# Varying an antibody Fv against a TusA family sulfurtransferase

The target is a sulfurtransferase of the TusA family, possibly one domain of a larger protein. Its binding site combines a proline-rich loop, the helix that follows it, and a neighbouring loop and helix.

Target sequence: MATPEELSQLTPEKKVDARGTPCPGPLLEVKRAITSLSIGGVMELLSADESTNKDVPRWAKKMGHEYLGVVEEAGYWRIFVKRGK

Starting Fv: VH: EVQLVQSGAEVKKPGSSVKVSCKASGGTFSDYAYSWVRQAPGQGLEWMGVILLFFDRTDYAQKFQGRVTITADESTSTAYMELSSLRSEDTAVYYCARGGTRPSGMALAYWGQGTLVTVSS VL: NFMLTQPHSVSESPGKTVTISCTRSSGNIGALEVQWYQQRPGSAPTTVIYRNNERPSGVPDRFSGSIDSSSNSASLTISGLKTEDEADYYCQSFDFSVKSWVFGGGTKLTVL

Co-folded model of the target and the binder:
Amino acid sequence: MATPEELSQLTPEKKVDARGTPCPGPLLEVKRAITSLSIGGVMELLSADESTNKDVPRWAKKMGHEYLGVVEEAGYWRIFVKRGK
Amino acid sequence: EVQLVQSGAEVKKPGSSVKVSCKASGGTFSDYAYSWVRQAPGQGLEWMGVILLFFDRTDYAQKFQGRVTITADESTSTAYMELSSLRSEDTAVYYCARGGTRPSGMALAYWGQGTLVTVSS
Amino acid sequence: NFMLTQPHSVSESPGKTVTISCTRSSGNIGALEVQWYQQRPGSAPTTVIYRNNERPSGVPDRFSGSIDSSSNSASLTISGLKTEDEADYYCQSFDFSVKSWVFGGGTKLTVL
Repeated sequence: MATPEELSQLTPEKKVDARGTPCPGPLLEVKRAITSLSIGGVMELLSADESTNKDVPRWAKKMGHEYLGVVEEAGYWRIFVKRGK
Repeated sequence: EVQLVQSGAEVKKPGSSVKVSCKASGGTFSDYAYSWVRQAPGQGLEWMGVILLFFDRTDYAQKFQGRVTITADESTSTAYMELSSLRSEDTAVYYCARGGTRPSGMALAYWGQGTLVTVSS
Repeated sequence: NFMLTQPHSVSESPGKTVTISCTRSSGNIGALEVQWYQQRPGSAPTTVIYRNNERPSGVPDRFSGSIDSSSNSASLTISGLKTEDEADYYCQSFDFSVKSWVFGGGTKLTVL
């Protein structure tokens, strides 16, 4: 996993702001957005739902994507996923 | 076309359990969240819980924690809600609901027809 | 946790405009999405507004949703009222403190 500093220096191919919706909203947005990335491309997800921090890594591993890590902000998280296939 | 077809009405005695089924069609069953909502006669809607198959997650409303179990069978595309230790105040219509296909973000976009559960001695 | 408070009933004449309020008791109404459901007698609810102000396919544009942070409320506005709009209407939002969806108590709309 990358450090928060390393993650913050990335330029994601896509940024998805899901802070207005609780689970399952952020997870569904990730699932939808991942297919629009280039393989190897990175997306950044913003979520205010703490459960996203466990659910995204589990989903990414299951689907063959790469969870890169998370940056905690005030009241939300920035979660980074790289499309694997 | 999304369809949620629920099992038929049930009459139960206090202290027993009920298990309501919700067969889903339209889309890949495991891709969606399936929620349960009940409505007592003449009353409003009350959220009970949700199963998120794709994420191996089930959440329950605090009021029902310990009495409700939400499960699913992927092979039959069917979600289930079981409510135990039934009381007369559990008499209600129980709905299953699924999130939207597009646009996403609708938590309860498609609803089953409802299942009346009557709890009486 | 919070409650969502709606008026018990509202009424208005065909062709007119009605607004149904949904007031959140604590926290910010705008922090999380608000949905609106229509339930006709004997039927399951259907979604008329999601994500505060978006309409599902097939819902007429005379249905609109809004958020008012100053009164900590959401509103469903129905313009050009038709008799078929007579139904119960429920707002819904999420409460992170109990990880649960919360419904308002419901509003019976009568079209006279």

All structures and binding effects described here come from computation, not experiment. Numbering is sequential along each chain and follows no antibody scheme. Binder residues carry VH or VL, and residues without a chain label belong to the target. The baseline is the best design so far.

## Trial 1

VL E33, in CDR-L1, makes a backbone hydrogen bond with target G20, hydrogen-bonds to T21 and rests against T21 and P22. What does VL E33F do?

Prediction: Predicted affinity is higher, and the change enters the baseline. The phenylalanine gives up the bond to T21 but keeps the backbone bond and lies against G20, while VH P103 gains contact with L28. An uncharged ring may be easier to bury against this loop than a carboxylate.

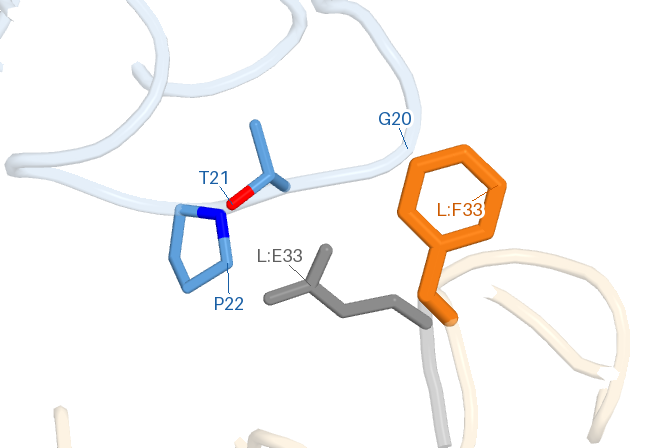
VL E33F beside target G20, T21 and P22, with the old side chain gray, the new one orange and target residues blue. In every panel, a dashed line is a polar contact in that particular model; some don't hold up in repeat predictions, and the text doesn't count them.

## Trial 2

VH S30, in CDR-H1, has no lasting contact with the target. What follows from VH S30W?

Prediction: Predicted affinity is about the same, so the baseline stands. Tryptophan finds no steady partner either, which suggests that this position lies outside the interface.

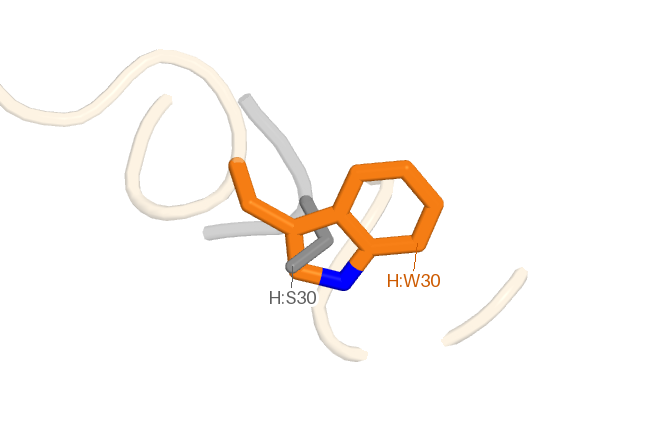
VH S30W, with no target residue near enough to draw.

## Trial 3

VH G105, in CDR-H3, grazes target T21, and VL F94, in CDR-L3, sits against P22. How does VH G105K/VL F94I fare?

Prediction: The pair has much lower predicted affinity and is dropped. No reliable bound arrangement emerges. Lysine may crowd the loop, or isoleucine may cover the proline less well than a flat ring, but the two effects cannot be separated.

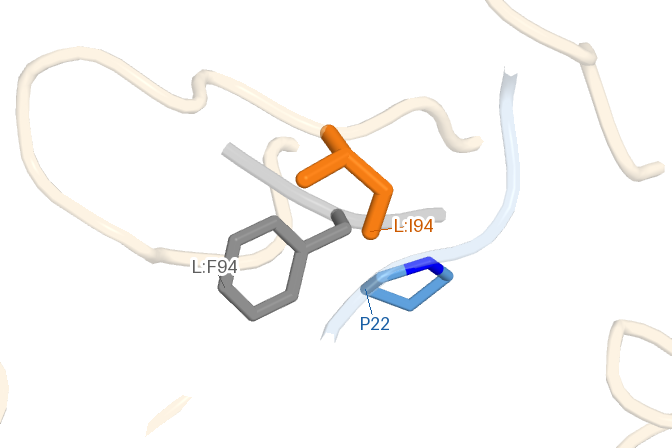
VL F94I beside target P22.

## Trial 4

VH F54, in CDR-H2, leans on target K31, while VL F33 touches G20 and bonds to its backbone. What is the effect of VH F54K/VL F33P?

Prediction: Predicted affinity is far lower, the complex cannot be modelled with confidence, and the baseline stays. Proline lacks a backbone amide hydrogen and may disrupt the G20 bond, while lysine would bring a like charge toward K31. Either could be responsible.

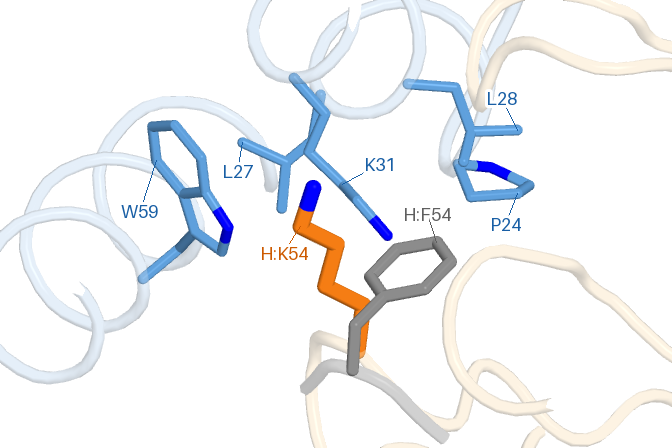
VH F54K, overlaid on the earlier design's pose, with target P24, L27, L28, K31 and W59.

## Trial 5

VH S30 has no steady partner, and VH R102, in CDR-H3, lies against the similarly charged target R32. What happens with VH S30F/R102N?

Prediction: Predicted affinity is essentially unchanged, and neither change is kept. Asparagine hydrogen-bonds to R32, while the phenylalanine remains unengaged. VH A33 gains contact with P24 as VH P103 loses L28, so gains and losses may cancel.

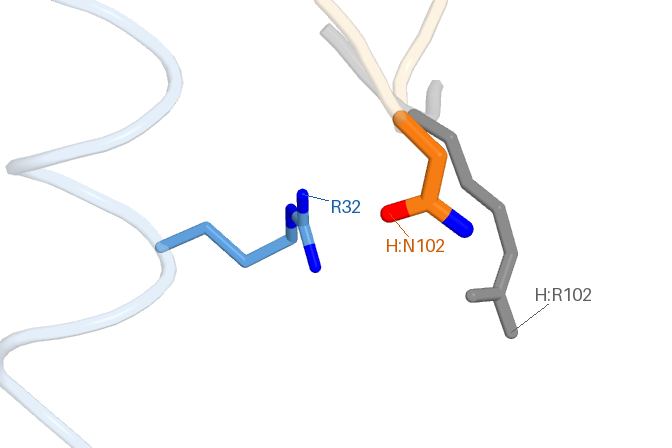
VH R102N beside target R32.

## Trial 6

VH G99, in CDR-H3, makes no consistent target contact. How does VH G99E compare with the baseline?

Prediction: This variant has higher predicted affinity and becomes the baseline. Glutamate lies along target L28 and forms a salt bridge with R32, probably suiting a helix face that places a hydrophobic residue beside a positive one. VH A33 also gains P24, and VH P103 loses L28.

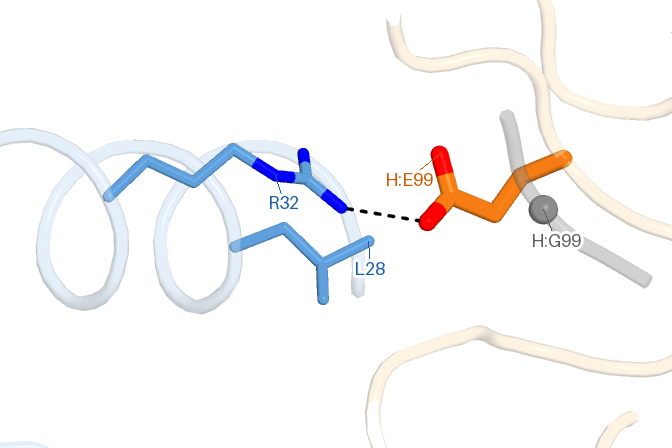
VH G99E with target L28 and R32.

## Trial 7

VH D56, in CDR-H2, forms a salt bridge with target K62, while VH E99 pairs with R32 and touches L28. What does VH D56S/E99Q do?

Prediction: Predicted affinity is lower, so both acids stay. Both salt bridges vanish, glutamine shifts to P24, and VH R57 loses its contacts with C23 and S51. Charge pairing likely matters here, though the share of each acid is unknown.

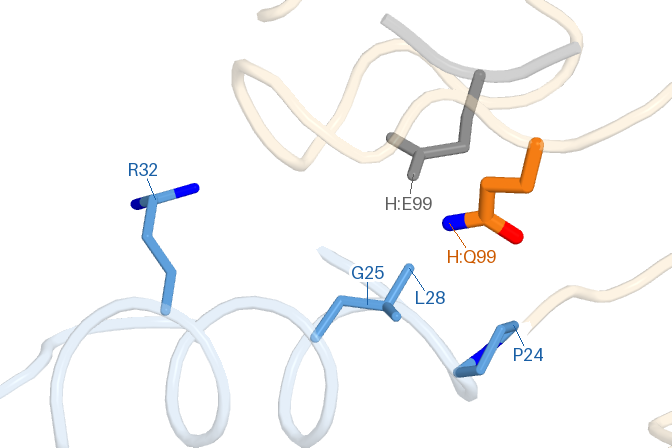
VH E99Q with target P24, G25, L28 and R32.

## Trial 8

VH D31, in CDR-H1, forms a salt bridge with target K31. VH R57, in CDR-H2, pairs with D55, hydrogen-bonds to S51 and touches C23. What comes of VH D31Y/R57E?

Prediction: Predicted affinity is much lower, and the pair is discarded. The binder has no dependable placement. Plausibly, both salt bridges are lost and the new glutamate repels D55.

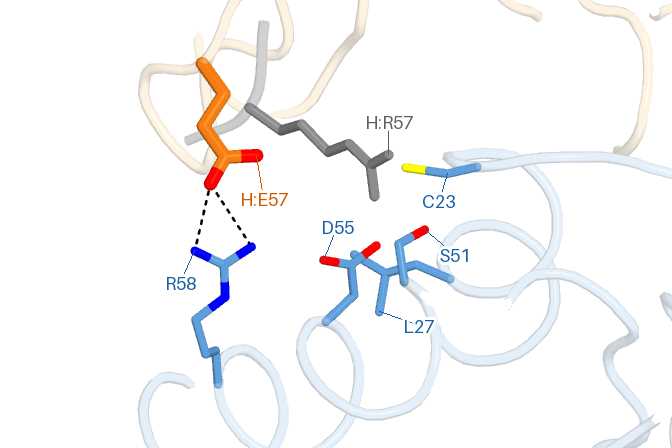
VH R57E with target C23, L27, S51, D55 and R58.

## Trial 9

The acid of VH D31 pairs with target K31. What is the result of VH D31K?

Prediction: The change gives lower predicted affinity and is not kept. A backbone hydrogen bond to target K31 replaces the salt bridge, and VH D56 loses its bridge to K62. This basic part of the target appears to prefer an acidic partner.

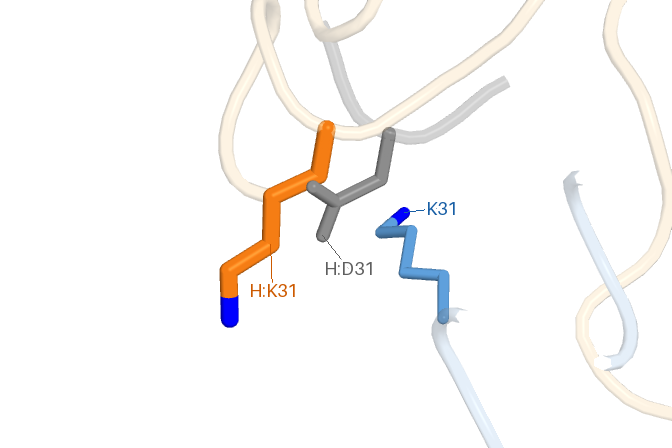
VH D31K beside target K31.

## Trial 10

VL L32, in CDR-L1, rests on target G20 and T21. How does VL L32N fare?

Prediction: Predicted affinity is lower, and leucine stays. Asparagine only brushes G20, so a polar amide probably covers this stretch of loop less well than a branched hydrocarbon.

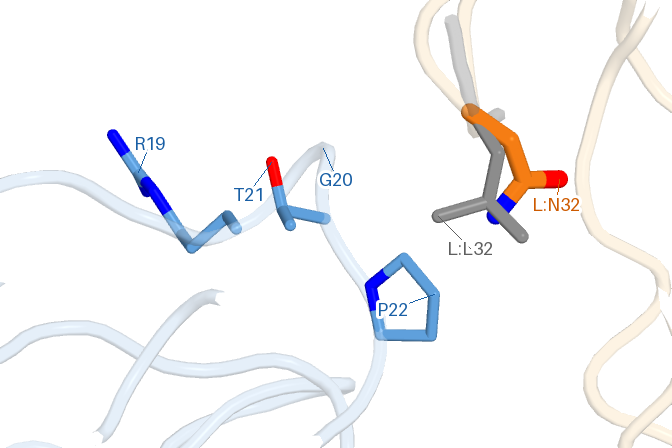
VL L32N with target R19, G20, T21 and P22.

## Trial 11

VH P103, in CDR-H3, currently has no steady target contact, and VL F94 lies against P22. What follows from VH P103G/VL F94Y?

Prediction: Together they give higher predicted affinity, and both are carried forward. Glycine makes a backbone hydrogen bond to E29, which VH S104 releases, and tyrosine keeps the P22 contact. VH D31 gains a backbone bond to R32, VH L52 reaches L28, and VH V50 replaces VH A33 against P24. A more flexible CDR-H3 may let the binder settle against the helix, but neither change is tested alone.

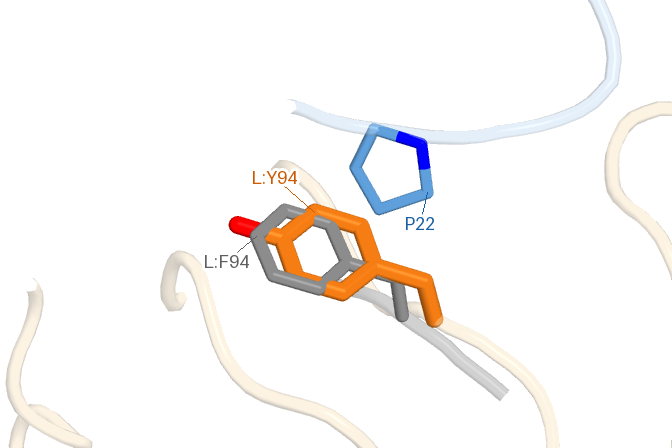
VL F94Y beside target P22.

## Trial 12

VH L52, in CDR-H2, contacts target P24 and L28, while VL L32 covers G20 and T21. What is the effect of VH L52N/VL L32D?

Prediction: Predicted affinity is far lower, with no convincing bound structure, and both leucines remain. The likely cost is placing polar groups at two spots that favor hydrophobic packing.

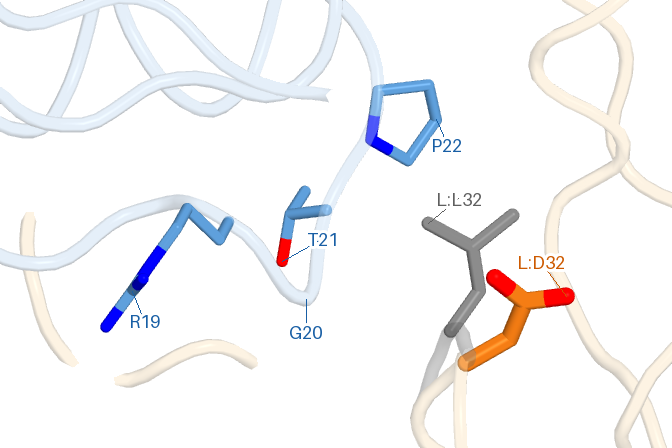
VL L32D, overlaid on the earlier design's pose, with target R19, G20, T21 and P22.

## Trial 13

VH L52 touches both P24 and L28 on the target. What happens with VH L52W?

Prediction: Tryptophan gives lower predicted affinity and is set aside. It keeps P24 but loses L28. VH V50 loses P24, VH R57 loses C23, and VH F55 trades K31 for D55 and R58. The bulky ring seems to disturb the fit of its CDR-H2 neighbours.

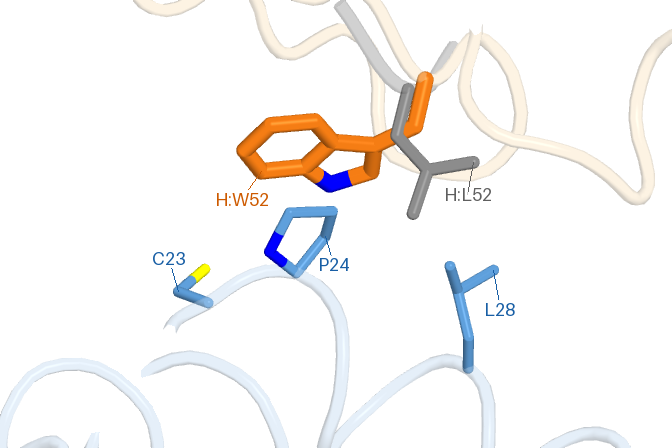
VH L52W with target C23, P24 and L28.

## Trial 14

In CDR-L1, VL A31 skims target R19 and G20, and VL L32 sits on G20 and T21. How does VL A31W/L32F compare?

Prediction: The baseline holds, because predicted affinity is lower. Tryptophan still makes only glancing contact, and phenylalanine shifts to T21 and P22. VL K99 gains a salt bridge with E50, but VH G103 loses its bond to E29 and VL F96 loses P22. The combined bulk may nudge the binder out of position.

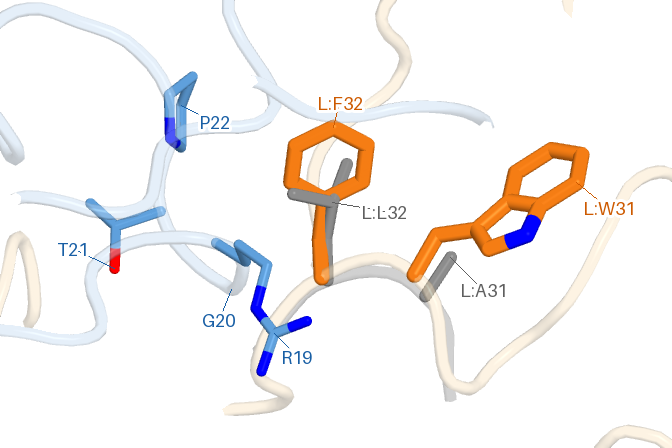
VL A31W/L32F with target R19, G20, T21 and P22.

## Trial 15

VL F96, in CDR-L3, lies against target P22 and D49. What does VL F96R do?

Prediction: Predicted affinity is much lower, so phenylalanine stays. Arginine forms a salt bridge with D49 and a hydrogen bond to the A48 backbone, but it leaves P22. VH M106 and VL L32 also lose T21. The new polar bonds apparently cannot repay the lost packing around the loop.

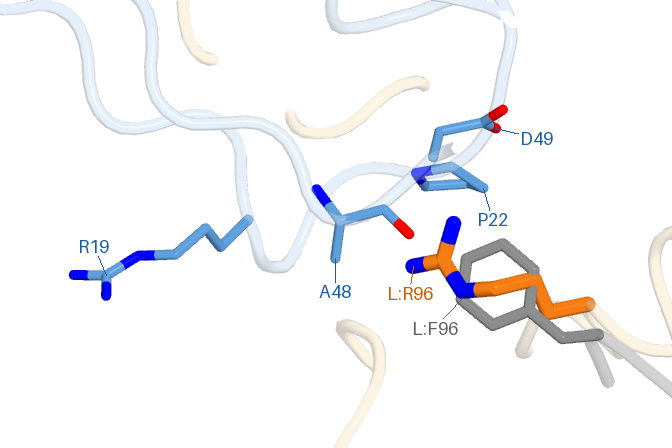
VL F96R with target R19, P22, A48 and D49.

## Trial 16

VH R57 touches target C23, hydrogen-bonds to S51 and pairs with D55. What comes of VH R57T?

Prediction: The variant is lower in predicted affinity and is dropped. Threonine merely grazes P24 and L27, and VH F54 loses W59. A short, neutral side chain presumably lacks both the reach and the charge to engage S51 and D55.

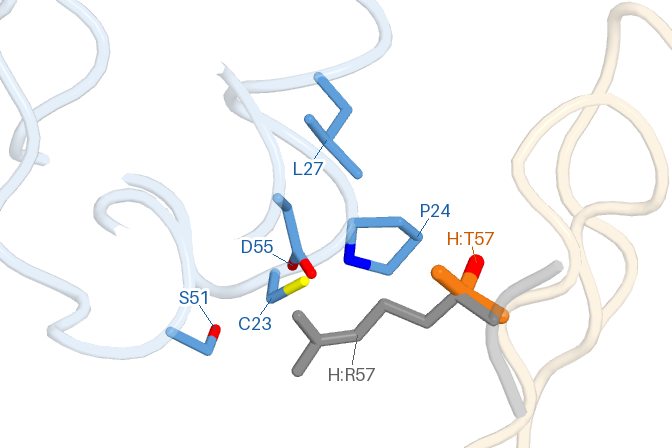
VH R57T with target C23, P24, L27, S51 and D55.

## Trial 17

VH M106, in CDR-H3, spans target T21, P24 and G25. What is the result of VH M106H?

Prediction: Predicted affinity is lower, and methionine is retained. Histidine contacts only P24. Among the shifts elsewhere, VH L52 moves from L28 to L27 and VH D31 loses its backbone bond to R32. Flexible, nonpolar methionine probably follows this surface better than a rigid polar ring.

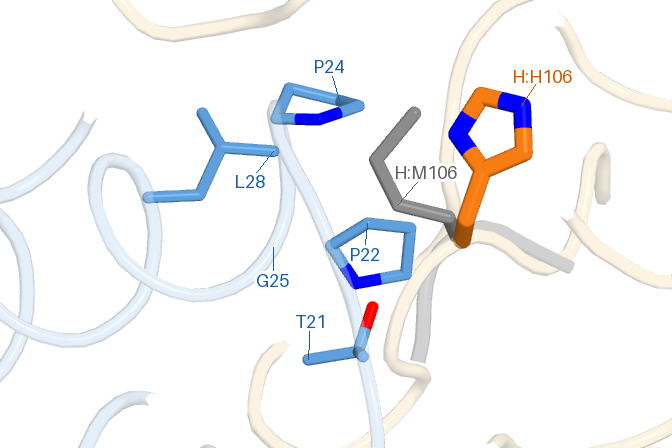
VH M106H with target T21, P22, P24, G25 and L28.

## The final design

The best design is the variant from trial 11, carrying VH G99E/P103G and VL E33F/F94Y. Its predicted affinity is much higher than that of the start, and its interface is modelled with moderate confidence.

Final Fv: VH: EVQLVQSGAEVKKPGSSVKVSCKASGGTFSDYAYSWVRQAPGQGLEWMGVILLFFDRTDYAQKFQGRVTITADESTSTAYMELSSLRSEDTAVYYCAREGTRGSGMALAYWGQGTLVTVSS VL: NFMLTQPHSVSESPGKTVTISCTRSSGNIGALFVQWYQQRPGSAPTTVIYRNNERPSGVPDRFSGSIDSSSNSASLTISGLKTEDEADYYCQSYDFSVKSWVFGGGTKLTVL

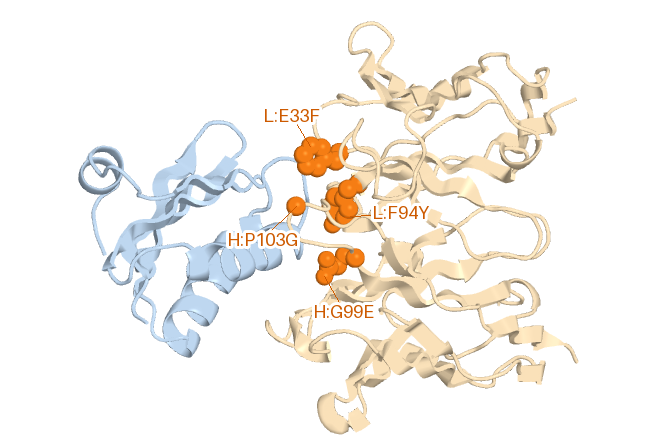
The final complex, with the target pale blue, the binder pale orange and side chains that differ from the start as orange spheres.

## What this target wants from a binder

The predictions favor nonpolar and aromatic cover over the target from G20 to G25. VL Y94, VL F96 and VL W101 surround P22, VL L32 and VL F33 cover G20, and VH V50, VH L52 and VH M106 meet P24. On the helices, the rings of VH F54 and VH F55 lie against K31 and W59.

Around this core, they favor complementary charges: acids at VH 31 and VH 99 for target K31 and R32, and arginine at VH 57 for D55 and S51. Glycine at VH 103 offers a backbone bond to E29, though its benefit is seen only together with VL F94Y.

They disfavor a positive charge at VH 31 or VL 96, a short neutral residue at VH 57, polar replacements at VL 32 or VH 106, and extra bulk at VH 52 or across VL 31 and VL 32. Aromatic residues at VH 30 bring no evident gain, and a new salt bridge is not expected to help when it costs packing on the proline-rich loop.